# Minibinder mutations at the surface of a cis-CaaD-like tautomerase

The target is a tautomerase cis-CaaD-like domain-containing protein.

Target sequence: MPTYVCSVRPGLLDERQKAEIAEAITRRHHEVTGAPTYFVQIVIDEKATADRYLGGQLANDQIWIRADIRAGRTVEQRSGLMLAIMRDVSRIAGVDETTIWVYLCNLEATDMVEYGHVLPAPGQEQTWFDALPVKLQDHLVSLGVKKGEFHL

Starting binder sequence: SMTREEKERKLKELYALLEIVKKEFKEVVEEMERQGEGISEELEQLHYKLFQKHPYIRFLIRKIEREL

Every structure and outcome here is a computed prediction, and no affinity has been measured.

## The binder's first helix and the near end of its second

The first design combines Phe25Leu and Lys53Phe. In the starting binder, our initial parent, Phe25 on the first helix rests against target Gln126, while Lys53 on the second grazes target His151. Modeling suggests that with these mutations the binder loses affinity. The variant cannot be placed reliably on the target, so there are no new contacts to read. Leucine may cover Gln126 less well, but either mutation could be responsible.

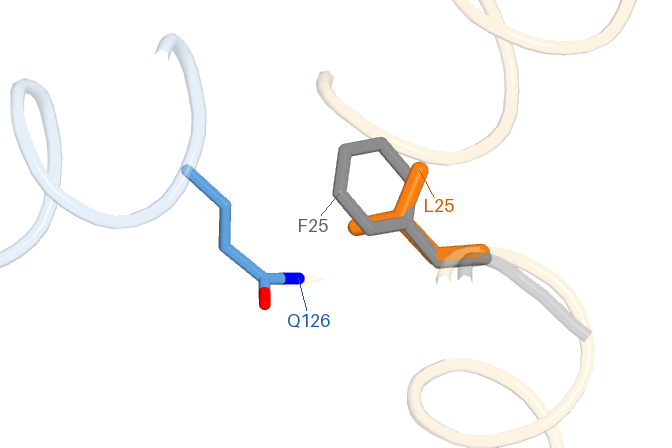
Phe25Leu overlaid on the parent's pose, with the old side chain in gray, the new one in orange and target Gln126 in blue. Only one of the repeated predictions is pictured each time, with dashes for its possible hydrogen bonds; the description keeps to bonds found in a majority of the models.

Next come Gln45Tyr and Lys53Met, both on the second helix. Gln45 hydrogen-bonds to the backbone of target Glu31, and Lys53 has only its light contact with target His151. Relative to the parent, the pair weakens the predicted association. The pose is again uncertain, though a rigid tyrosine ring plausibly struggles to reproduce glutamine's backbone hydrogen bond.

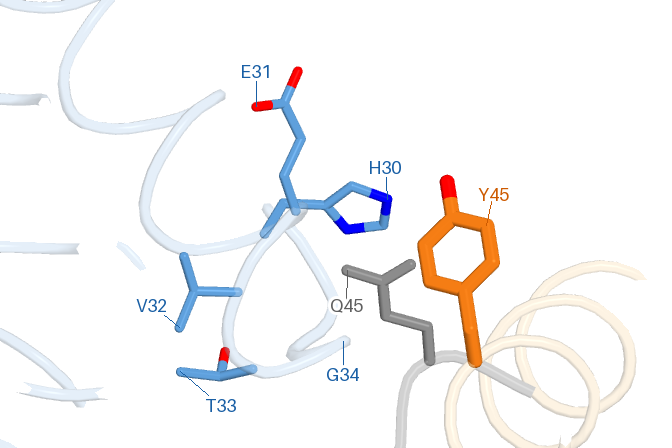
Gln45Tyr beside the target stretch from His30 to Gly34.

Glu41Pro and Gln45Lys change that same glutamine along with a glutamate that only brushes target Val32 and Gln77. If I had to sum up the prediction briefly, it'd be far better, and this design becomes the parent. Pro41 settles against target Gln77, while Lys45 keeps the bond to the target's Glu31 backbone and adds contact with Thr33. Proline often suits the start of a helix and may steady this one, but the two mutations share the credit.

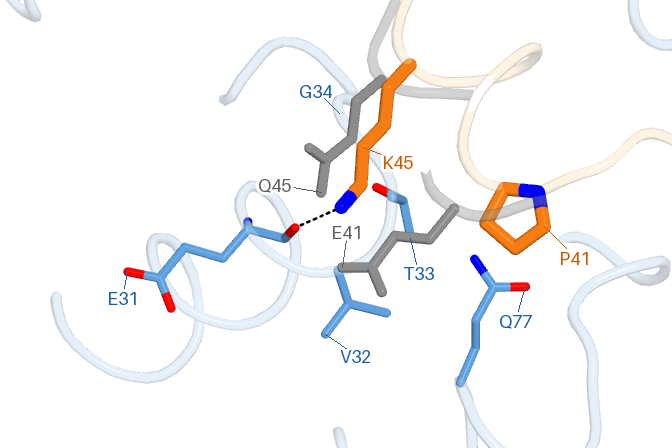
Gln45Lys and Glu41Pro with target Glu31 to Gly34 and Gln77.

Glu44Leu and Lys45Tyr alter adjacent residues. Glu44 forms salt bridges with target Arg70 and Arg73, and Lys45 engages target Glu31 and Thr33. This variant is expected to bind far less tightly than the parent. No dependable pose emerges. Leucine offers the arginines no polar partner, which is a likely cost, and tyrosine at 45 again appears in a losing design.

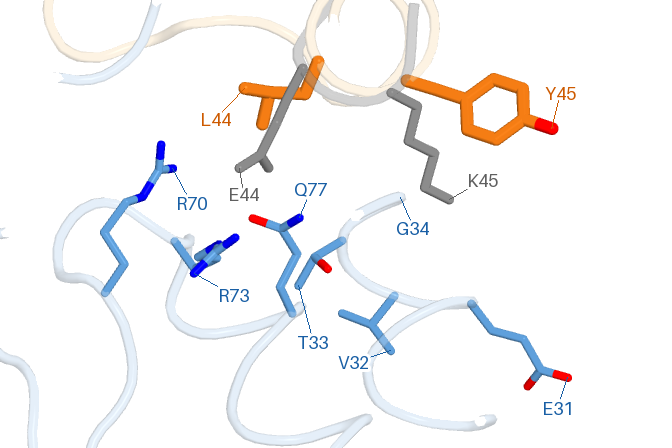
Lys45Tyr and Glu44Leu overlaid on the parent's pose, near target Glu31, Thr33, Arg70 and Arg73.

Glu44His replaces the same salt-bridging glutamate, while Tyr48Leu replaces a ring lying across the target's Gly34, Ala35 and Pro36 loop. In the model, the binder loses affinity. His44 finds no stable partner, Leu48 just reaches target Thr33, and binder His54 loses a hydrogen bond to target Gln126. Histidine seems a poor match for the arginines, and leucine looks too small to cover the loop.

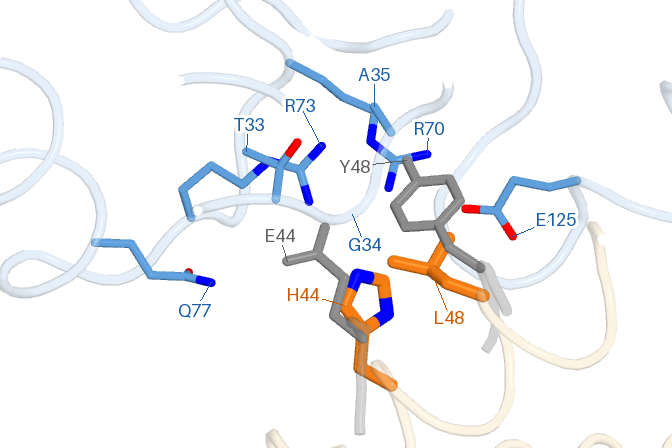
Tyr48Leu and Glu44His among target Thr33, Gly34, Ala35, Arg70 and Arg73.

## The middle of the binding face and its flanks

Phe51Val and Pro55Ser change the center of the second helix. Phe51 nestles among target Pro36, Glu125, Gln126 and Phe129, and Pro55 also leans on Phe129. Compared with the parent, these mutations greatly weaken the computed association. There is no trustworthy pose to inspect, but shrinking one side chain and making the other polar probably strips nonpolar cover from target Phe129.

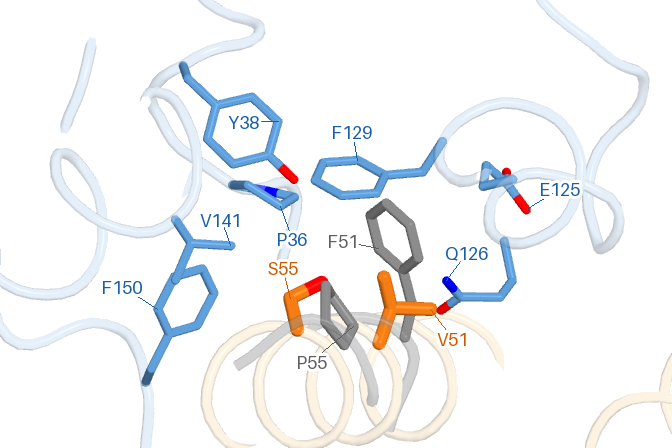
Phe51Val and Pro55Ser overlaid on the parent's pose, with target Pro36, Glu125, Gln126 and Phe129.

The next design carries Met32Arg and Tyr56Met. Binder Met32 touches target Pro122 and Gly123, while Tyr56 sits in a hydrophobic patch of target Val141, Val145, Phe150 and Leu152. My short reading of the prediction is much worse. Arg32 only skims its partners, yet Met56 keeps the tyrosine's contacts and adds target His151, and binder Pro55 gains target Val141. The contacts hardly explain so large a drop. A charge beside the target loop or the missing aromatic ring could each contribute.

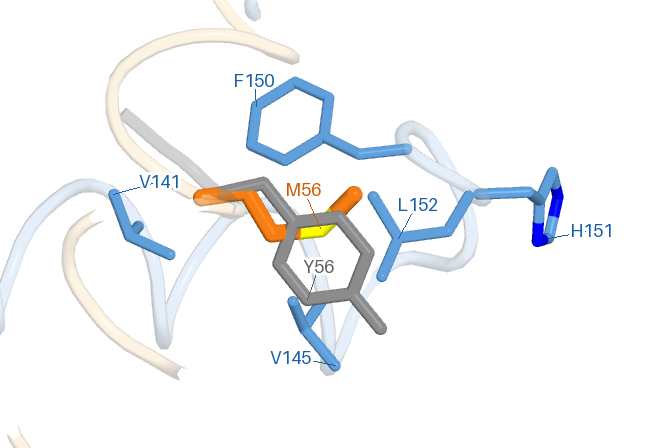
Tyr56Met against target Val141, Val145, Phe150, His151 and Leu152.

Lys45Ile and Lys53Met swap two lysines for hydrophobic residues. In this parent, Lys45 meets target Glu31 and Thr33, and Lys53 lies against target Leu152. The variant should, by the prediction, bind less tightly than the parent. Ile45 makes only glancing contact with target Glu31 through Gly34, and Met53 does the same with Leu152. Isoleucine's side chain cannot donate a hydrogen bond, which may account for part of the loss.

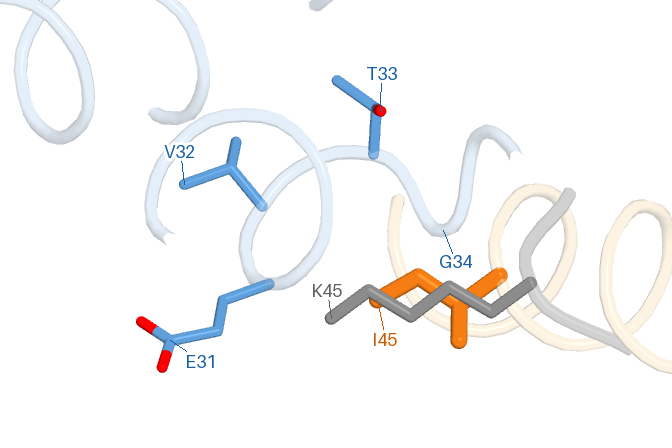
Lys45Ile alongside target Glu31, Val32, Thr33 and Gly34.

Phe25Val, Pro41Glu and Tyr48Ile change the residues that contact target Gln126, Gln77 and the Gly34 to Pro36 loop, respectively. Modeling points to a large loss of affinity. The binder's placement becomes unreliable, so the cause is open. Two broad rings give way to beta-branched side chains, which cover less surface and often suit helices poorly, and any benefit of the proline goes too.

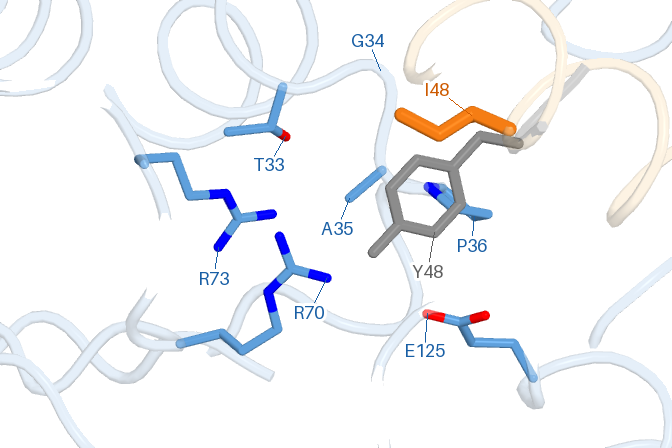
Tyr48Ile overlaid on the parent's pose, near target Thr33 to Pro36, Arg70 and Glu125.

## Along the second helix to its far end

Leu17Arg, Arg58Leu and Phe59Leu all face the target's C-terminal region. Leu17 touches target Leu152, Arg58 forms a salt bridge with target Asp130, and Phe59 rests on target Asp138 and Val141. Against the parent, the modeled association is weaker. Arg17 scarcely reaches Leu152, and Leu58 has no lasting contact. Leu59 retains both partners and binder Pro55 picks up target Val141, so I suspect the lost salt bridge and the charge at 17 most.

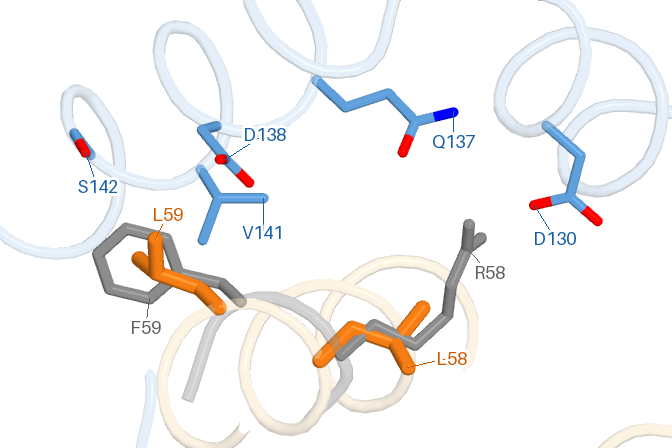
Phe59Leu and Arg58Leu facing target Asp130, Gln137, Asp138 and Val141.

Another triple is Tyr48Trp, Gln52Trp and Tyr56Leu. Tyr48 covers the target's Gly34 to Pro36 loop, Gln52 touches target Pro36 and Phe150, and Tyr56 occupies the hydrophobic patch. In a word, the predicted result is worse. Even so, Trp48 adds target Met1, and Trp52 adds target Tyr38, Phe39 and Phe129. Leu56 gains target His151 but loses Val145, and binder Lys45 slips off target Thr33. The smaller residue at 56 or crowding at 52 may outweigh the extra contact.

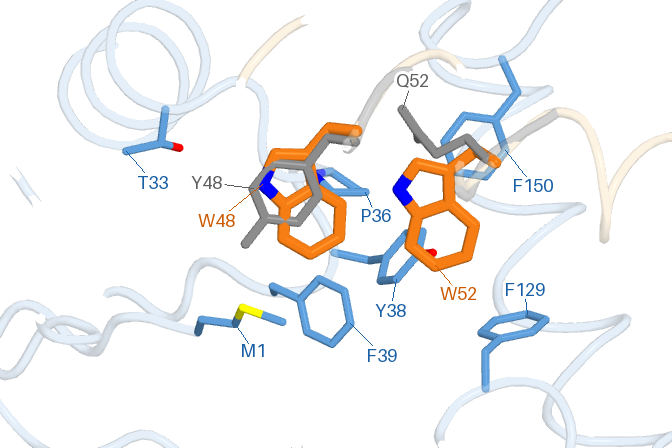
Tyr48Trp and Gln52Trp with target Met1, Pro36, Tyr38, Phe39, Phe129 and Phe150.

Arg58Val and Arg66Phe replace arginines that form salt bridges with target Asp130 and Asp138, respectively. This variant is predicted to bind much less tightly than the parent. It has no convincing pose, but hydrophobic side chains presumably serve this acidic surface poorly. The design cannot tell us which arginine matters more.

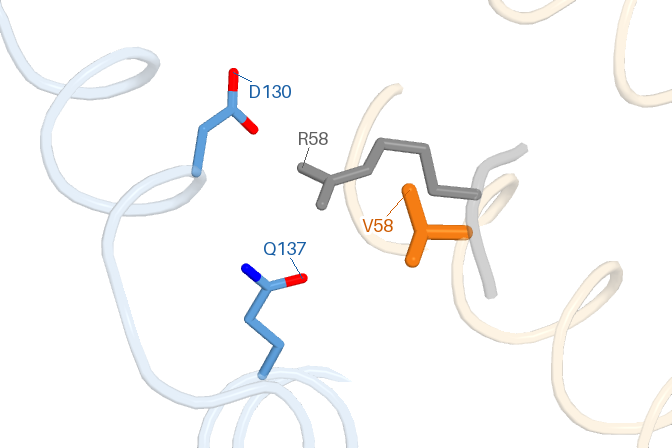
Arg58Val near target Asp130 and Gln137.

Lys45Ser and Arg62Gln act on opposite ends of the helix. Lys45 holds target Glu31 and Thr33, while Arg62 lies along target Val134 and pairs with Asp138. The calculations suggest that the binder loses a great deal of affinity. Without a reliable pose, I can only infer that serine is too short to reach the target backbone and that neutral glutamine is a weaker partner for the aspartate.

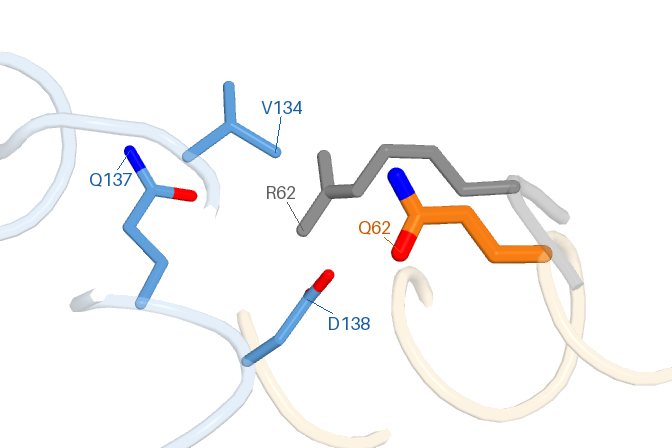
Arg62Gln beside target Val134, Gln137 and Asp138.

## Around the target's Arg73, Pro36 and Gln126

Glu44Gln and Tyr48Trp revisit the glutamate paired with target Arg70 and Arg73 and the ring on the target's Gly34 to Pro36 loop. Relative to the parent, they strengthen the predicted association, and both are carried forward. Gln44 rests against target Arg73 and hydrogen-bonds to it, to Gln77 and to the Gly72 backbone. Trp48 keeps the loop and extends to target Met1, Phe39 and Glu125. Elsewhere, binder His54 moves its hydrogen bond from target Gln126 to Asp130, binder Arg58 gains packing against Asp130, and binder Phe25 reaches target Gly123.

An amide both donates and accepts hydrogen bonds, which may make up for the salt bridges, and the indole offers a wider surface. Trp48 also appears in the losing triple above, a reminder that a combined result does not settle the value of each mutation.

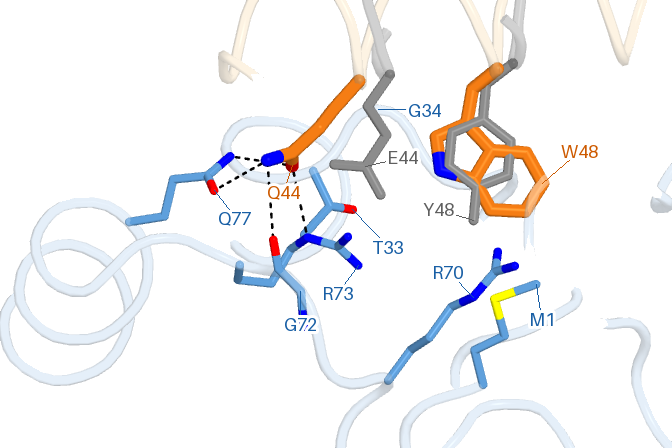
Tyr48Trp and Glu44Gln with target Met1, Gly34, Arg70, Gly72, Arg73 and Gln77.

On this parent come Phe25Trp, Lys45Gln and Arg66Ser. Phe25 touches target Gly123 and Gln126, Lys45 bonds to the target's Glu31 backbone, and Arg66 pairs with target Asp138. My one-word summary of the prediction is better, and this design takes over as parent. Trp25 lies on Gln126 alone, while the restored Gln45 bonds to the backbones of target Glu31 and Val32. Binder Met32 gains target Pro122, and Ser66 has no consistent partner. The added hydrogen bond or the larger ring may help, and the salt bridge at 66 appears dispensable in this combination.

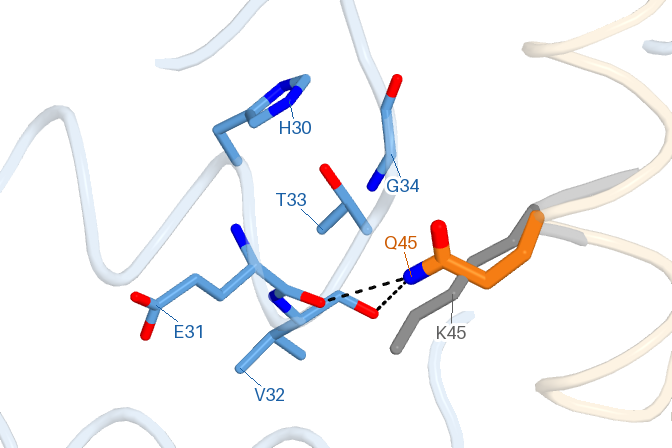
Lys45Gln along the target stretch from His30 to Gly34.

Leu17Met and Trp25Gln change first-helix residues that rest on target Leu152 and Gln126, respectively. The variant is expected to hold the target less tightly than the parent. Met17 keeps its contact, and Gln25 now hydrogen-bonds to Gln126. Binder Met32, Phe51 and Gln52 gain some packing, but Gln44 and Gln52 lose their bonds to the target backbone, and Pro55 leaves target Phe150. An aromatic ring at 25 may help seat the whole binder, which would fit the leucine and valine designs too.

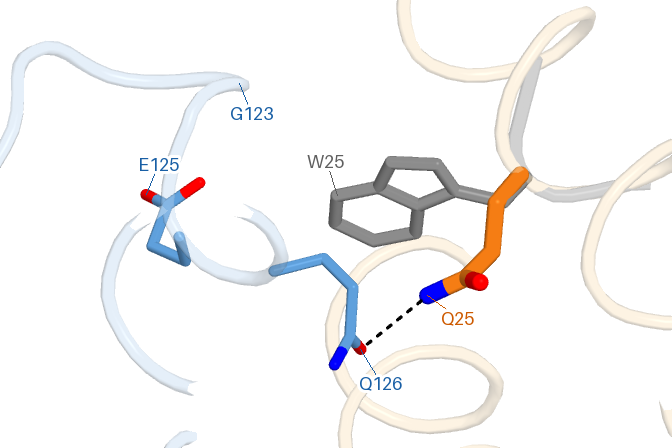
Trp25Gln near target Gly123, Glu125 and Gln126.

## The target's C-terminal tail and its neighbors

Gln52Lys comes paired with Phe59Leu. Gln52 touches target Phe150 and hydrogen-bonds to the His151 backbone, and Phe59 covers target Asp138 and Val141. Modeling suggests that affinity falls. Lys52 keeps Phe150 and adds target Pro36, but its hydrogen bond moves to the backbone of target Gly34. Leu59 keeps its partners, binder Lys53 gains target Leu152, and binder Pro55 and Tyr56 gain target Val141. These contacts give no clear explanation, although losing the bond to the tail or shrinking residue 59 may matter.

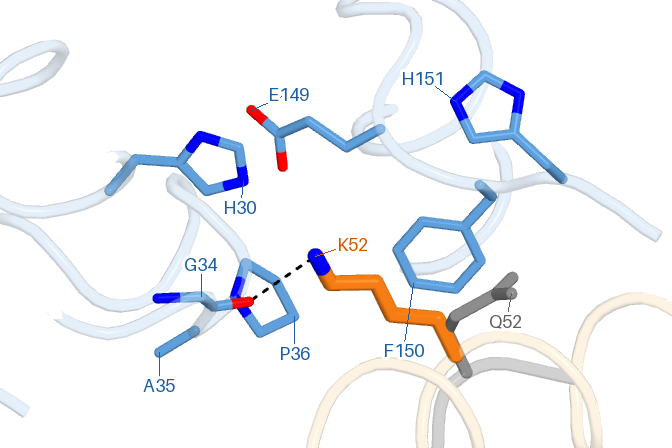
Gln52Lys with target Gly34, Pro36, Phe150 and His151.

Phe51Asn and Tyr56Lys replace two central aromatics. Phe51 sits against target Glu125, Gln126 and Phe129, and Tyr56 against target Val145, Phe150, His151 and Leu152. Relative to the parent, the predicted association is far weaker. The model settles on no reliable pose, plausibly because a small amide and a charged chain substitute poorly for rings on these largely nonpolar patches.

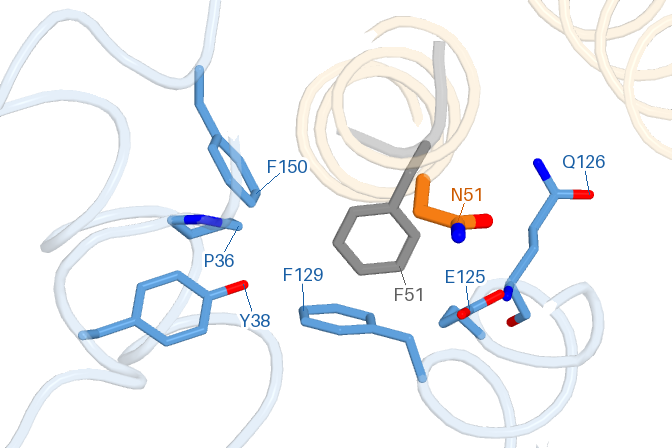
Phe51Asn overlaid on the parent's pose, among target Pro36, Glu125, Gln126, Phe129 and Phe150.

## The whole interface

The best design overall is the parent produced by Phe25Trp, Lys45Gln and Arg66Ser. It differs from the start by Phe25Trp, Glu41Pro, Glu44Gln, Tyr48Trp and Arg66Ser. The predictions rank it far above the starting binder and model its interface with confidence.

Final binder sequence: SMTREEKERKLKELYALLEIVKKEWKEVVEEMERQGEGISPELQQLHWKLFQKHPYIRFLIRKIESEL

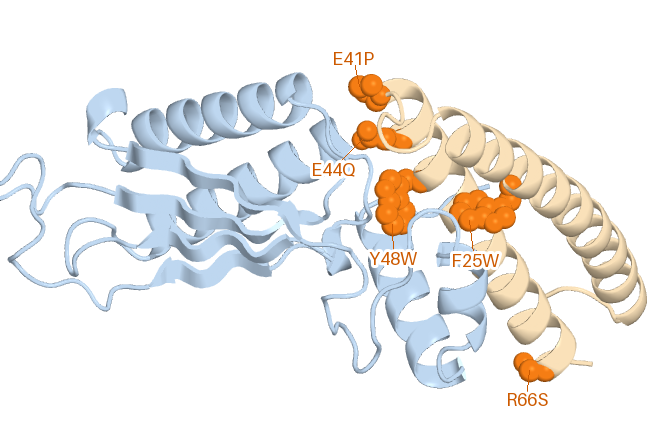
The final complex, with the target in pale blue, the binder in pale orange and side chains that differ from the start as orange spheres.

Since every design changes several residues, preferences at single positions are inferences. The predictions favor a second helix with an aromatic center: tryptophan at 48 over the target's Gly34 to Pro36 loop, phenylalanine at 51 beside proline at 55 on target Phe129, tyrosine at 56 against the target's tail, and phenylalanine at 59 on target Val141. The first helix supports this with a large ring at 25 and nonpolar side chains at 17 and 32.

At the near end, the predictions favor proline at 41, glutamine at 44, and a flexible hydrogen-bond donor at 45, either glutamine or lysine. Farther along, they favor glutamine at 52 for the target's tail backbone and arginines at 58 and 62 for target Asp130 and Asp138, while 66 can do without its charge. They argue against shrinking the aromatics, putting charges on the nonpolar contacts, and giving the polar positions 44, 45 and 58 hydrophobic side chains.